User: What is the target?

Advisor: It is the protein component of ribonuclease P from Fusibacter, or possibly one domain of it. Ribonuclease P trims precursor transfer RNAs.

User: Here are the target and a 66-residue minibinder.

Target: MTFESLKKPSEFSKVYKRGKSFADKNIVVYYMPNHLNITRIGFSISKKVGNSVVRNRTRRLIRESFRTTFEGFDGYDLIFVARVRSNQADYHEIKRSLKYIFKRINIS

Starting binder: QPVEDMFDPEDEGDILFALRYAINALKSGNYLKKDIRYLKRAFTRYAKKHGDKDFLKALEETFPGQ

Predicted structure:
């Protein structure tokens, strides 16, 4: 699956304000229609999750789990918020979190 | 916990995380006015430092004008 980056603080603000969210112990997913017929994803990972190495690993695990597991999110902006517990999660745990969350959100 | 201790206003990743916190607090009405003033000032400084006019506009639309 292909997607673009959501990076601008103003775009994050819109998703936080107007979007819906659902979470498990590892990740919060915010989601909102974007009317662009593409998928955009952004990441929010605070310093409480860990140092830059840990945060970069966490972002990569979420990004790759999403990219390899899911399809059909064109038209949505998504923000993945890493919760502190995610710093202990491997690829399989992150993938399971996303499967659970997206099944409950039911937008794909 | 003081909001000043929750994030580094010079770190982009923390700014995006703190923005989530601030918006959730505003939506719930469960916040101290001083915390929201601090966060708005921090976000505004960040936006001005980076010349981010879209963020400045979003901040004025989102945060109380007091």
């Amino acid at each position: 699956m292909t997607f673009e980056s959501l990076k601008k603080p103003s775009e994050f603000s819109k998703v936080y304000k107007r979007g819906k969210s659902f979470a498990d112990k590892n990740i919060v997913v915010y989601y909102m229609p974007n009317h662009l017929n593409i998928t955009r994803i952004g990441f929010s990972i605070s310093k409480k999750v860990g140092n830059s190495v840990v945060r970069n690993r966490t972002r990569r695990l979420i990004r790759e789990s999403f990219r390899t597991t899911f399809e059909g999110f064109d038209g949505y902006d998504l923000i993945f918020v890493a919760r502190v517990r995610s710093n202990q999660a491997d690829y399989h745990e992150i993938k399971r979190s996303l499967k659970y969350i997206f099944k409950r959100i039911n937008i794909s | 916990q003081p909001v000043e201790d929750m994030f580094d206003p010079e770190d982009e990743g923390d700014i995006l995380f703190a923005l989530r916190y601030a918006i959730n607090a505003l939506k719930s009405g469960n916040y101290l006015k001083k915390d929201i003033r601090y966060l708005k000032r921090a976000f505004t400084r960040y936006a001005k430092k980076h010349g981010d006019k879209d963020f400045l506009k979003a901040l004025e639309e989102t945060f109380p004008g007091q």

Where is the site?

Advisor: It spans the target's helical stretch from Pro9 to Arg18, strand residues including Tyr30, Ser44 and Val81, and a basic patch around Lys47. The binder faces it mainly with helix 1, supported by helix 3. All structures and binding changes here are computed, not measured. Each mutant is compared with the baseline, the best design so far.

User: What happens with aspartate 8 to arginine plus arginine 20 to valine?

Advisor: The pair is predicted to impair binding severely. The binder's loop residue Asp8 forms a salt bridge with target Lys47, whereas arginine, being positive too, only grazes it. In helix 1, valine still touches target Tyr16 and Tyr30 but loses Arg20's contact with Val81 and hydrogen bond to Tyr30. Either replacement could be responsible.

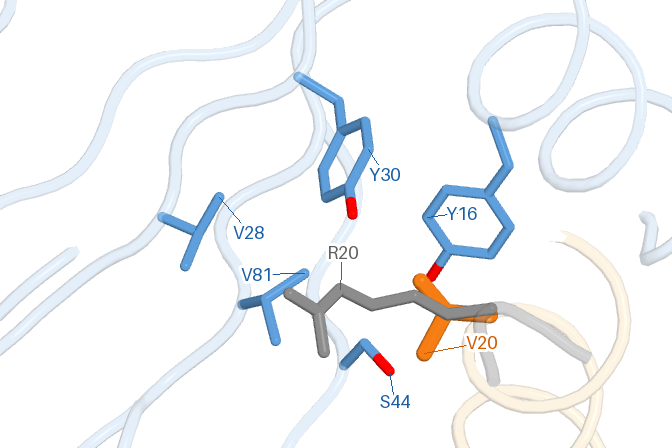
Arginine 20 to valine near target Tyr16, Tyr30 and Val81, with the old side chain gray, the new one orange and target residues blue. Only one of the repeated predictions is pictured each time, with dashes for its possible hydrogen bonds; the text counts only contacts that most of the models share.

User: And glutamate 12 to aspartate, in helix 1?

Advisor: It is predicted to be neutral. Glu12 only brushes target Lys7, and the shorter aspartate has no lasting contact, so little seems at stake. The baseline keeps glutamate.

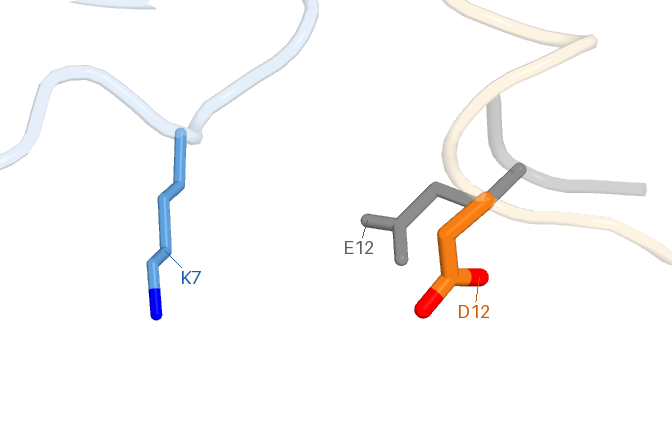
Glutamate 12 to aspartate beside target Lys7.

User: What about aspartate 14 to tyrosine?

Advisor: Predicted affinity is much lower. Asp14, in helix 1, rests against target Lys47 and hydrogen-bonds to its backbone. Tyrosine touches Ser46 and Lys47 and bonds to target Arg55 instead. That apparently cannot replace a small, negative group holding the backbone in a basic patch.

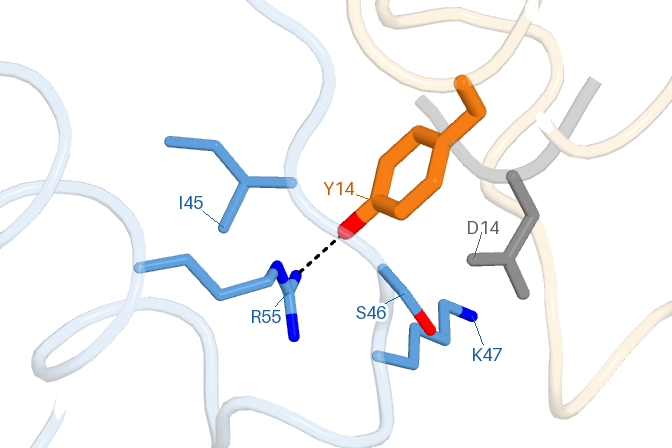
Aspartate 14 to tyrosine among target Ser46, Lys47 and Arg55.

User: How does leucine 16 to histidine fare?

Advisor: It is predicted to be deleterious. Both side chains lie against target Pro9 and Phe12, and the binder's backbone here keeps its hydrogen bond to target Tyr16. The binder even gains a salt bridge from Asp11 to target Arg55. Polar histidine probably suits this hydrophobic spot less well than leucine.

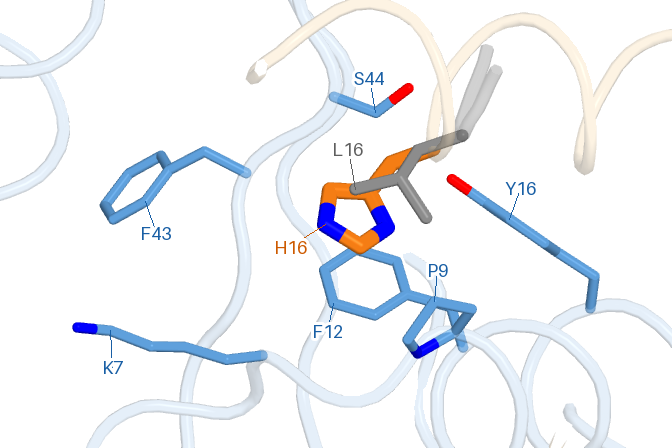
Leucine 16 to histidine near target Pro9, Phe12 and Tyr16.

User: Suppose we combine leucine 16 to methionine, leucine 19 to phenylalanine and glutamate 61 to leucine?

Advisor: This mutant is predicted to impair binding greatly, and its placement is too uncertain to read contacts. In the baseline, binder Leu19 nestles against target Ser13 and Tyr16, beside the Leu16 patch, while Glu61 in helix 3 skims target Lys17. Larger side chains may crowd helix 1, but no replacement can be singled out.

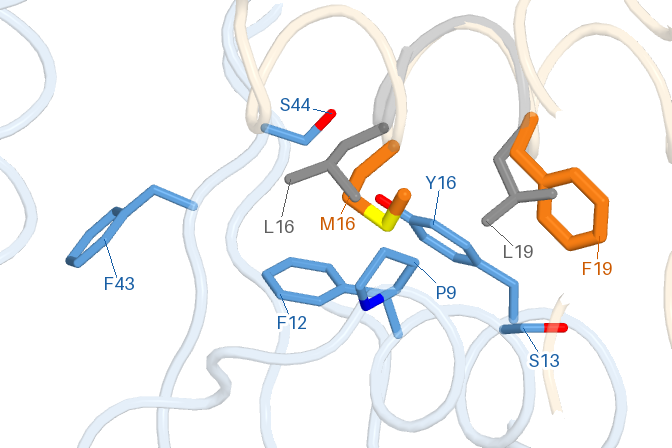
Leucine 16 to methionine and leucine 19 to phenylalanine near target Pro9, Phe12, Ser13 and Tyr16.

User: What of phenylalanine 17 to tyrosine, lysine 27 to glutamate and phenylalanine 55 to isoleucine?

Advisor: Together they are predicted to be strongly deleterious, with no reliable bound arrangement. The original residues all touch the target: Phe17 at Ser46 and Val81, Lys27 at the backbone of Tyr16 and Lys17, and Phe55, from helix 3, at Pro9. Their separate effects are unresolved.

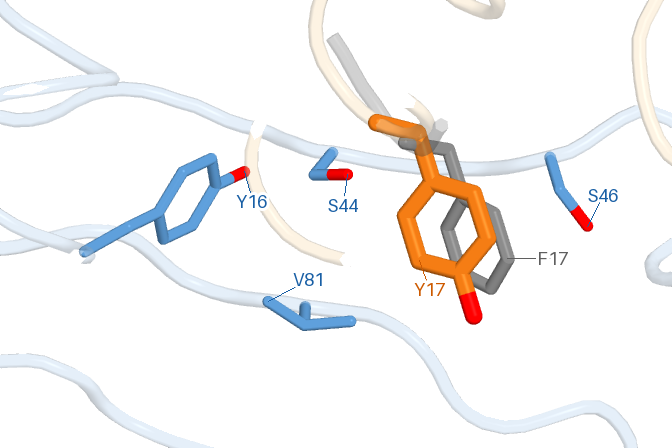
Phenylalanine 17 to tyrosine, overlaid on the earlier design's pose, near target Ser44, Ser46 and Val81.

User: And lysine 27 to glutamate alone?

Advisor: That too gives much lower predicted affinity. The binder's Lys27 hydrogen-bonds to the backbone of target Tyr16 and Lys17, near the end of their helix, while glutamate hardly reaches Lys17. Exposed carbonyls there would welcome a positive donor, a role glutamate cannot fill. This replacement could account for much of the preceding mutant's loss.

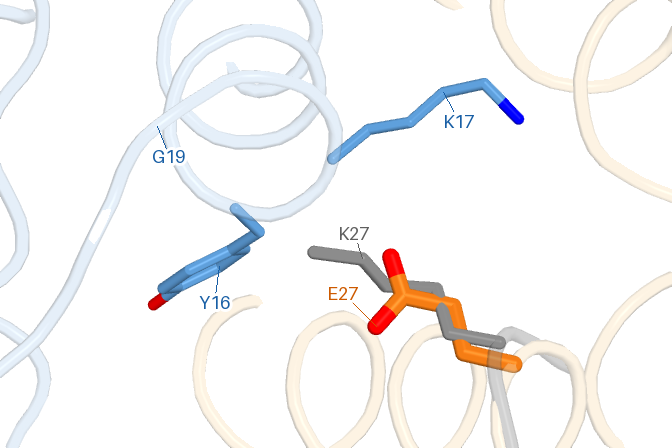
Lysine 27 to glutamate near target Tyr16, Lys17 and Gly19.

User: What does aspartate 52 to glutamine do?

Advisor: It is predicted to impair binding sharply. This loop residue goes from slight to closer contact with target Pro9, and binder Asp54 gains a hydrogen bond to target Ser10, but binder Phe17 loses target Val81. The binder may shift, or miss the negative charge; the contacts leave the size of the drop unexplained.

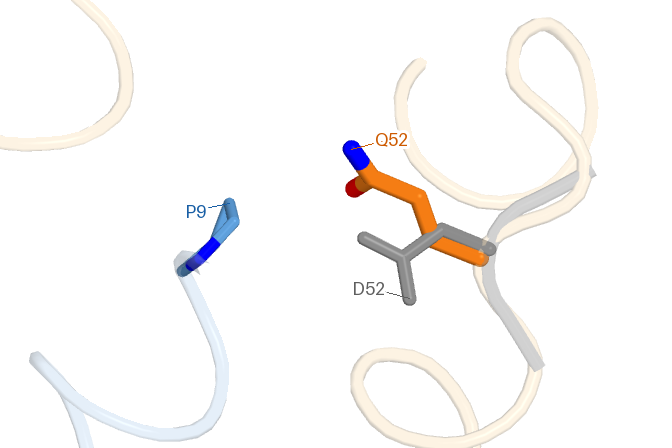
Aspartate 52 to glutamine beside target Pro9.

User: How about arginine 20 to methionine?

Advisor: This is predicted to improve binding, and the mutant becomes the baseline. Methionine gives up the hydrogen bond to target Tyr30 but still lies against Tyr16, Tyr30 and Val81. A flexible, nonpolar chain plausibly fills this aromatic patch without the cost of burying a charge. The binder's Phe17 also gains a backbone hydrogen bond to target Ser44, and its Lys27 settles against target Lys17.

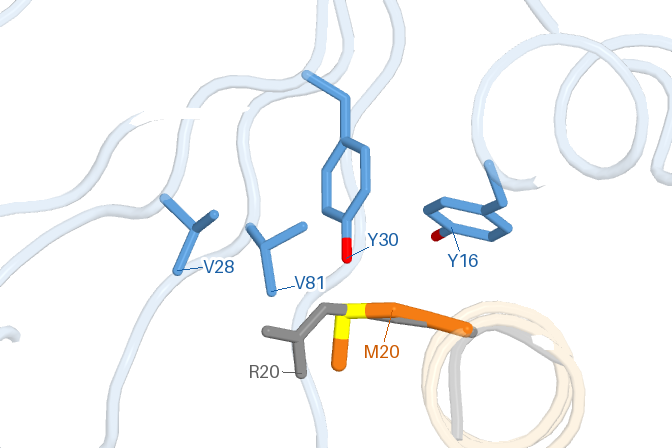
Arginine 20 to methionine among target Tyr16, Tyr30 and Val81.

User: And lysine 48 to glutamate, in helix 2?

Advisor: Predicted affinity falls steeply. Neither residue holds a contact with the target. Elsewhere, binder Tyr46 meets target Pro9, and binder Phe55 takes over from Ala58 against target Ser10. That hints at rearranged helices, though it offers no clear explanation.

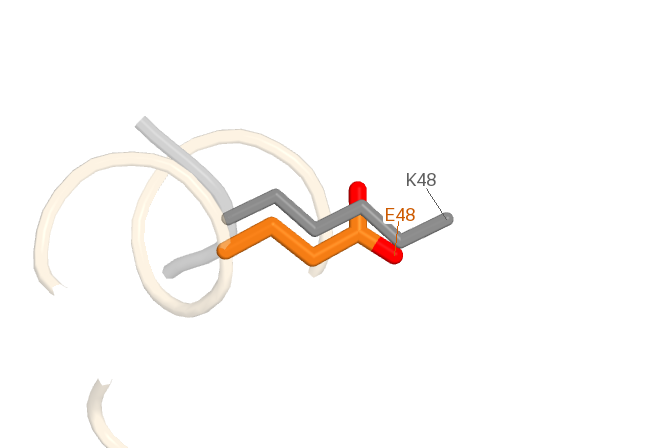
Lysine 48 to glutamate, with no target residue close enough to draw.

User: What about aspartate 14 to valine, methionine 20 to isoleucine and asparagine 24 to proline?

Advisor: The combination is predicted to be highly deleterious, and no dependable pose emerges. Valine cannot make Asp14's side-chain bond to the target's Lys47 backbone, and isoleucine reshapes the residue facing the aromatic patch. Proline removes the side chain that bonds to target Tyr30 and may kink helix 1. Any of these could contribute.

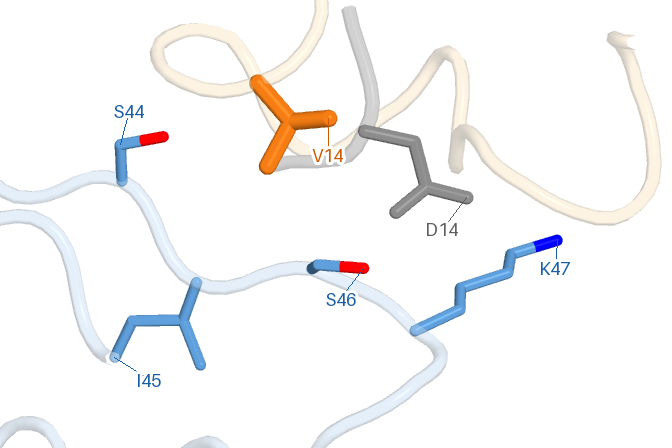
Aspartate 14 to valine near target Ser44, Ser46 and Lys47.

User: What comes of glutamate 10 to aspartate with lysine 57 to alanine?

Advisor: The pair is predicted to be beneficial, and both enter the baseline. Neither loop position 10 nor position 57 in helix 3 touches the target consistently, before or after, so contacts do not explain the gain. Alanine favors helices, and shedding a positive charge might suit this basic target, but neither replacement is isolated.

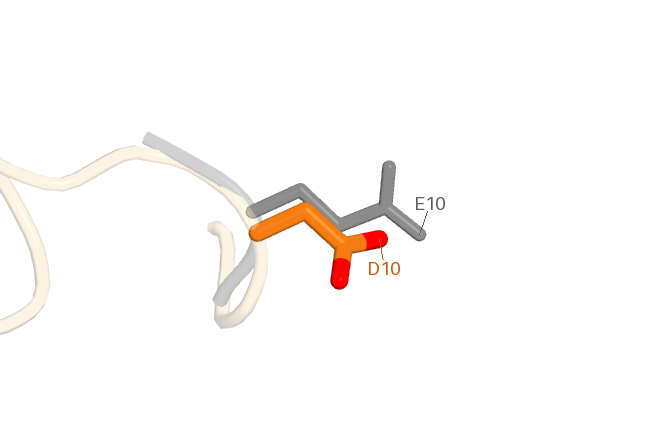
Glutamate 10 to aspartate, with no target residue within drawing range.

User: And phenylalanine 17 to histidine?

Advisor: Predicted affinity is lower. Histidine keeps the contact with target Ser46 but loses Val81 and the backbone hydrogen bond to Ser44. The smaller, more polar ring probably covers the strand surface less well, so Phe17 stays for now.

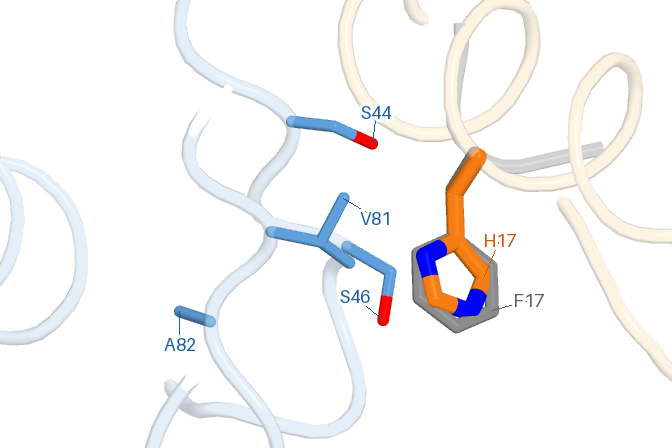
Phenylalanine 17 to histidine near target Ser44, Ser46 and Val81.

User: What if phenylalanine 17 to histidine comes with threonine 62 to isoleucine and proline 64 to alanine?

Advisor: That mutant is predicted to be about neutral, leaving the baseline unchanged. His17 again touches only target Ser46. Position 62, in helix 3, skims target Ser13 and Lys17 with either side chain, and loop position 64 makes no regular contact. Together these replacements seem to offset the histidine, for reasons the contacts do not reveal.

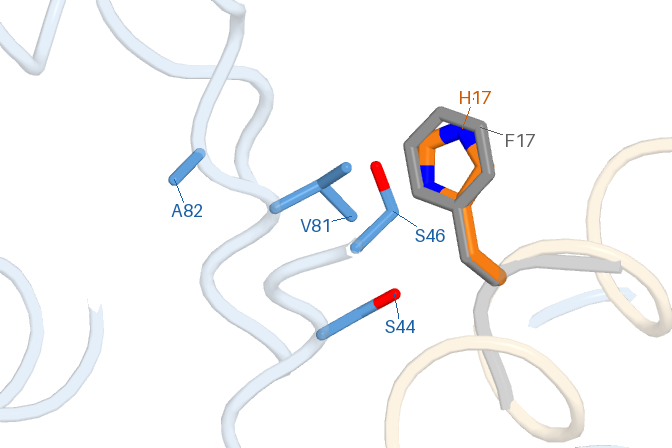
Phenylalanine 17 to histidine beside target Ser44, Ser46, Val81 and Ala82.

User: And glutamate 12 to tyrosine with phenylalanine 17 to histidine and proline 64 to alanine?

Advisor: These are predicted to improve binding, and all three join the baseline. Glu12 has no stable contact by this stage, whereas Tyr12 hydrogen-bonds to the backbone of target Lys7. His17 retains just target Ser46, and Ala64 stays clear. The tyrosine's longer reach is a plausible source of the gain, though it is never tested alone.

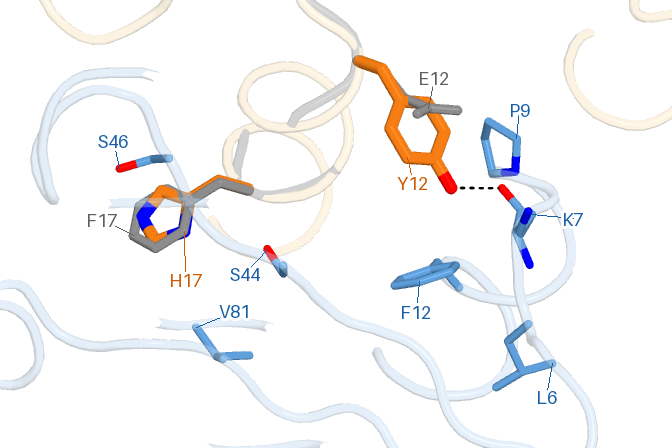
Phenylalanine 17 to histidine and glutamate 12 to tyrosine near target Lys7, Phe12, Ser46 and Val81.

User: From there, what does histidine 17 to tyrosine do?

Advisor: It is predicted to impair binding heavily. The ring leaves target Ser46 for Tyr16, Tyr30 and Val81, the patch already served by binder Met20. Tyrosine may crowd that methionine or bury its hydroxyl unfavorably, despite touching more of the target.

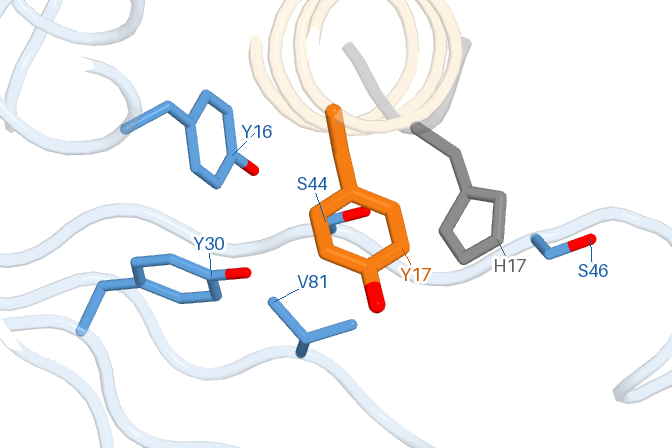
Histidine 17 to tyrosine among target Tyr16, Tyr30, Ser46 and Val81.

User: How about aspartate 54 to glutamine, phenylalanine 55 to lysine and alanine 58 to histidine?

Advisor: Predicted affinity is far lower, and the binder's position is uncertain. In the baseline, these helix 3 residues form a salt bridge with target Lys8 and lean on Pro9 and Ser10, respectively. Losing the acid, charging a nonpolar contact and enlarging a small residue could each hurt.

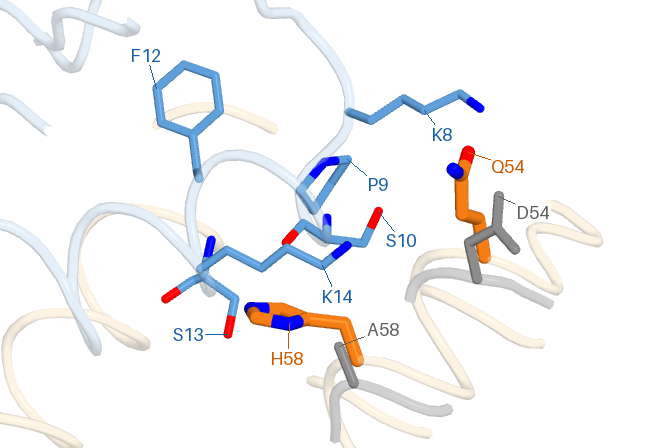
Alanine 58 to histidine and aspartate 54 to glutamine, overlaid on the earlier design's pose, near target Lys8, Pro9 and Ser10.

User: And aspartate 14 to tyrosine with leucine 19 to phenylalanine?

Advisor: This is predicted to be severely deleterious, without a trustworthy pose. Tyrosine replaces the acid that holds the target's Lys47 backbone, a change already costly alone. Phenylalanine may be too bulky against target Ser13 and Tyr16, but its own effect remains unknown.

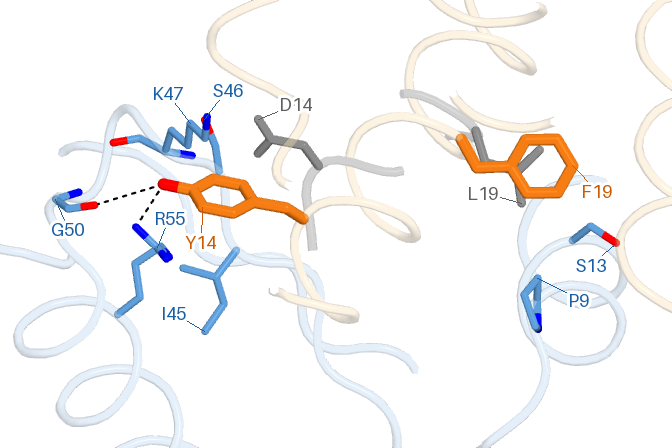
Aspartate 14 to tyrosine and leucine 19 to phenylalanine near target Ser13, Ser46, Lys47 and Arg55.

User: Which design is best overall?

Advisor: The one carrying Asp10, Tyr12, His17, Met20, Ala57 and Ala64. Its predicted binding is far better than the starting design's, and its interface is modelled with confidence.

Final binder: QPVEDMFDPDDYGDILHALMYAINALKSGNYLKKDIRYLKRAFTRYAKKHGDKDFLAALEETFAGQ

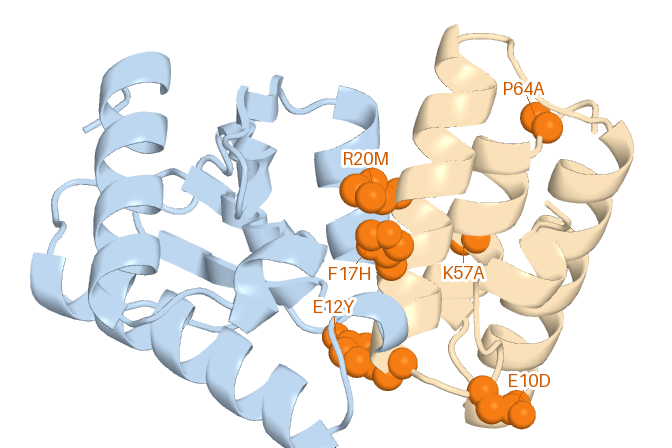
The whole final complex, with the target pale blue, the binder pale orange and side chains that differ from the start as orange spheres.

User: What does this target want from a binder?

Advisor: The predictions favor a nonpolar face on helix 1: Leu16 against target Pro9 and Phe12, Leu19 and Ile23 along target Ser13 and Tyr16, and Met20 against target Tyr16, Tyr30 and Val81. Around it, they favor hydrogen bonds to the target's backbone, from Asp14 to Lys47, from Lys27 to Tyr16 and Lys17, and possibly from Tyr12 to Lys7. Position 17 suits phenylalanine, or histidine alongside other replacements.

The best design also pairs its Asp8, Asp54 and Glu61 with target Lys47, Lys8 and Lys17, bonds Asn24 to target Tyr30, and sets Phe55 and the small Ala58 against target Pro9 and Ser10. These roles are less certain, since none is probed alone.

The predictions argue against tyrosine at binder positions 14 or 17, histidine at 16, glutamine at 52, and glutamate at 27 or 48. Even on this basic target, they favor placing charge precisely over simply adding acids, and extra contacts do not guarantee higher predicted affinity.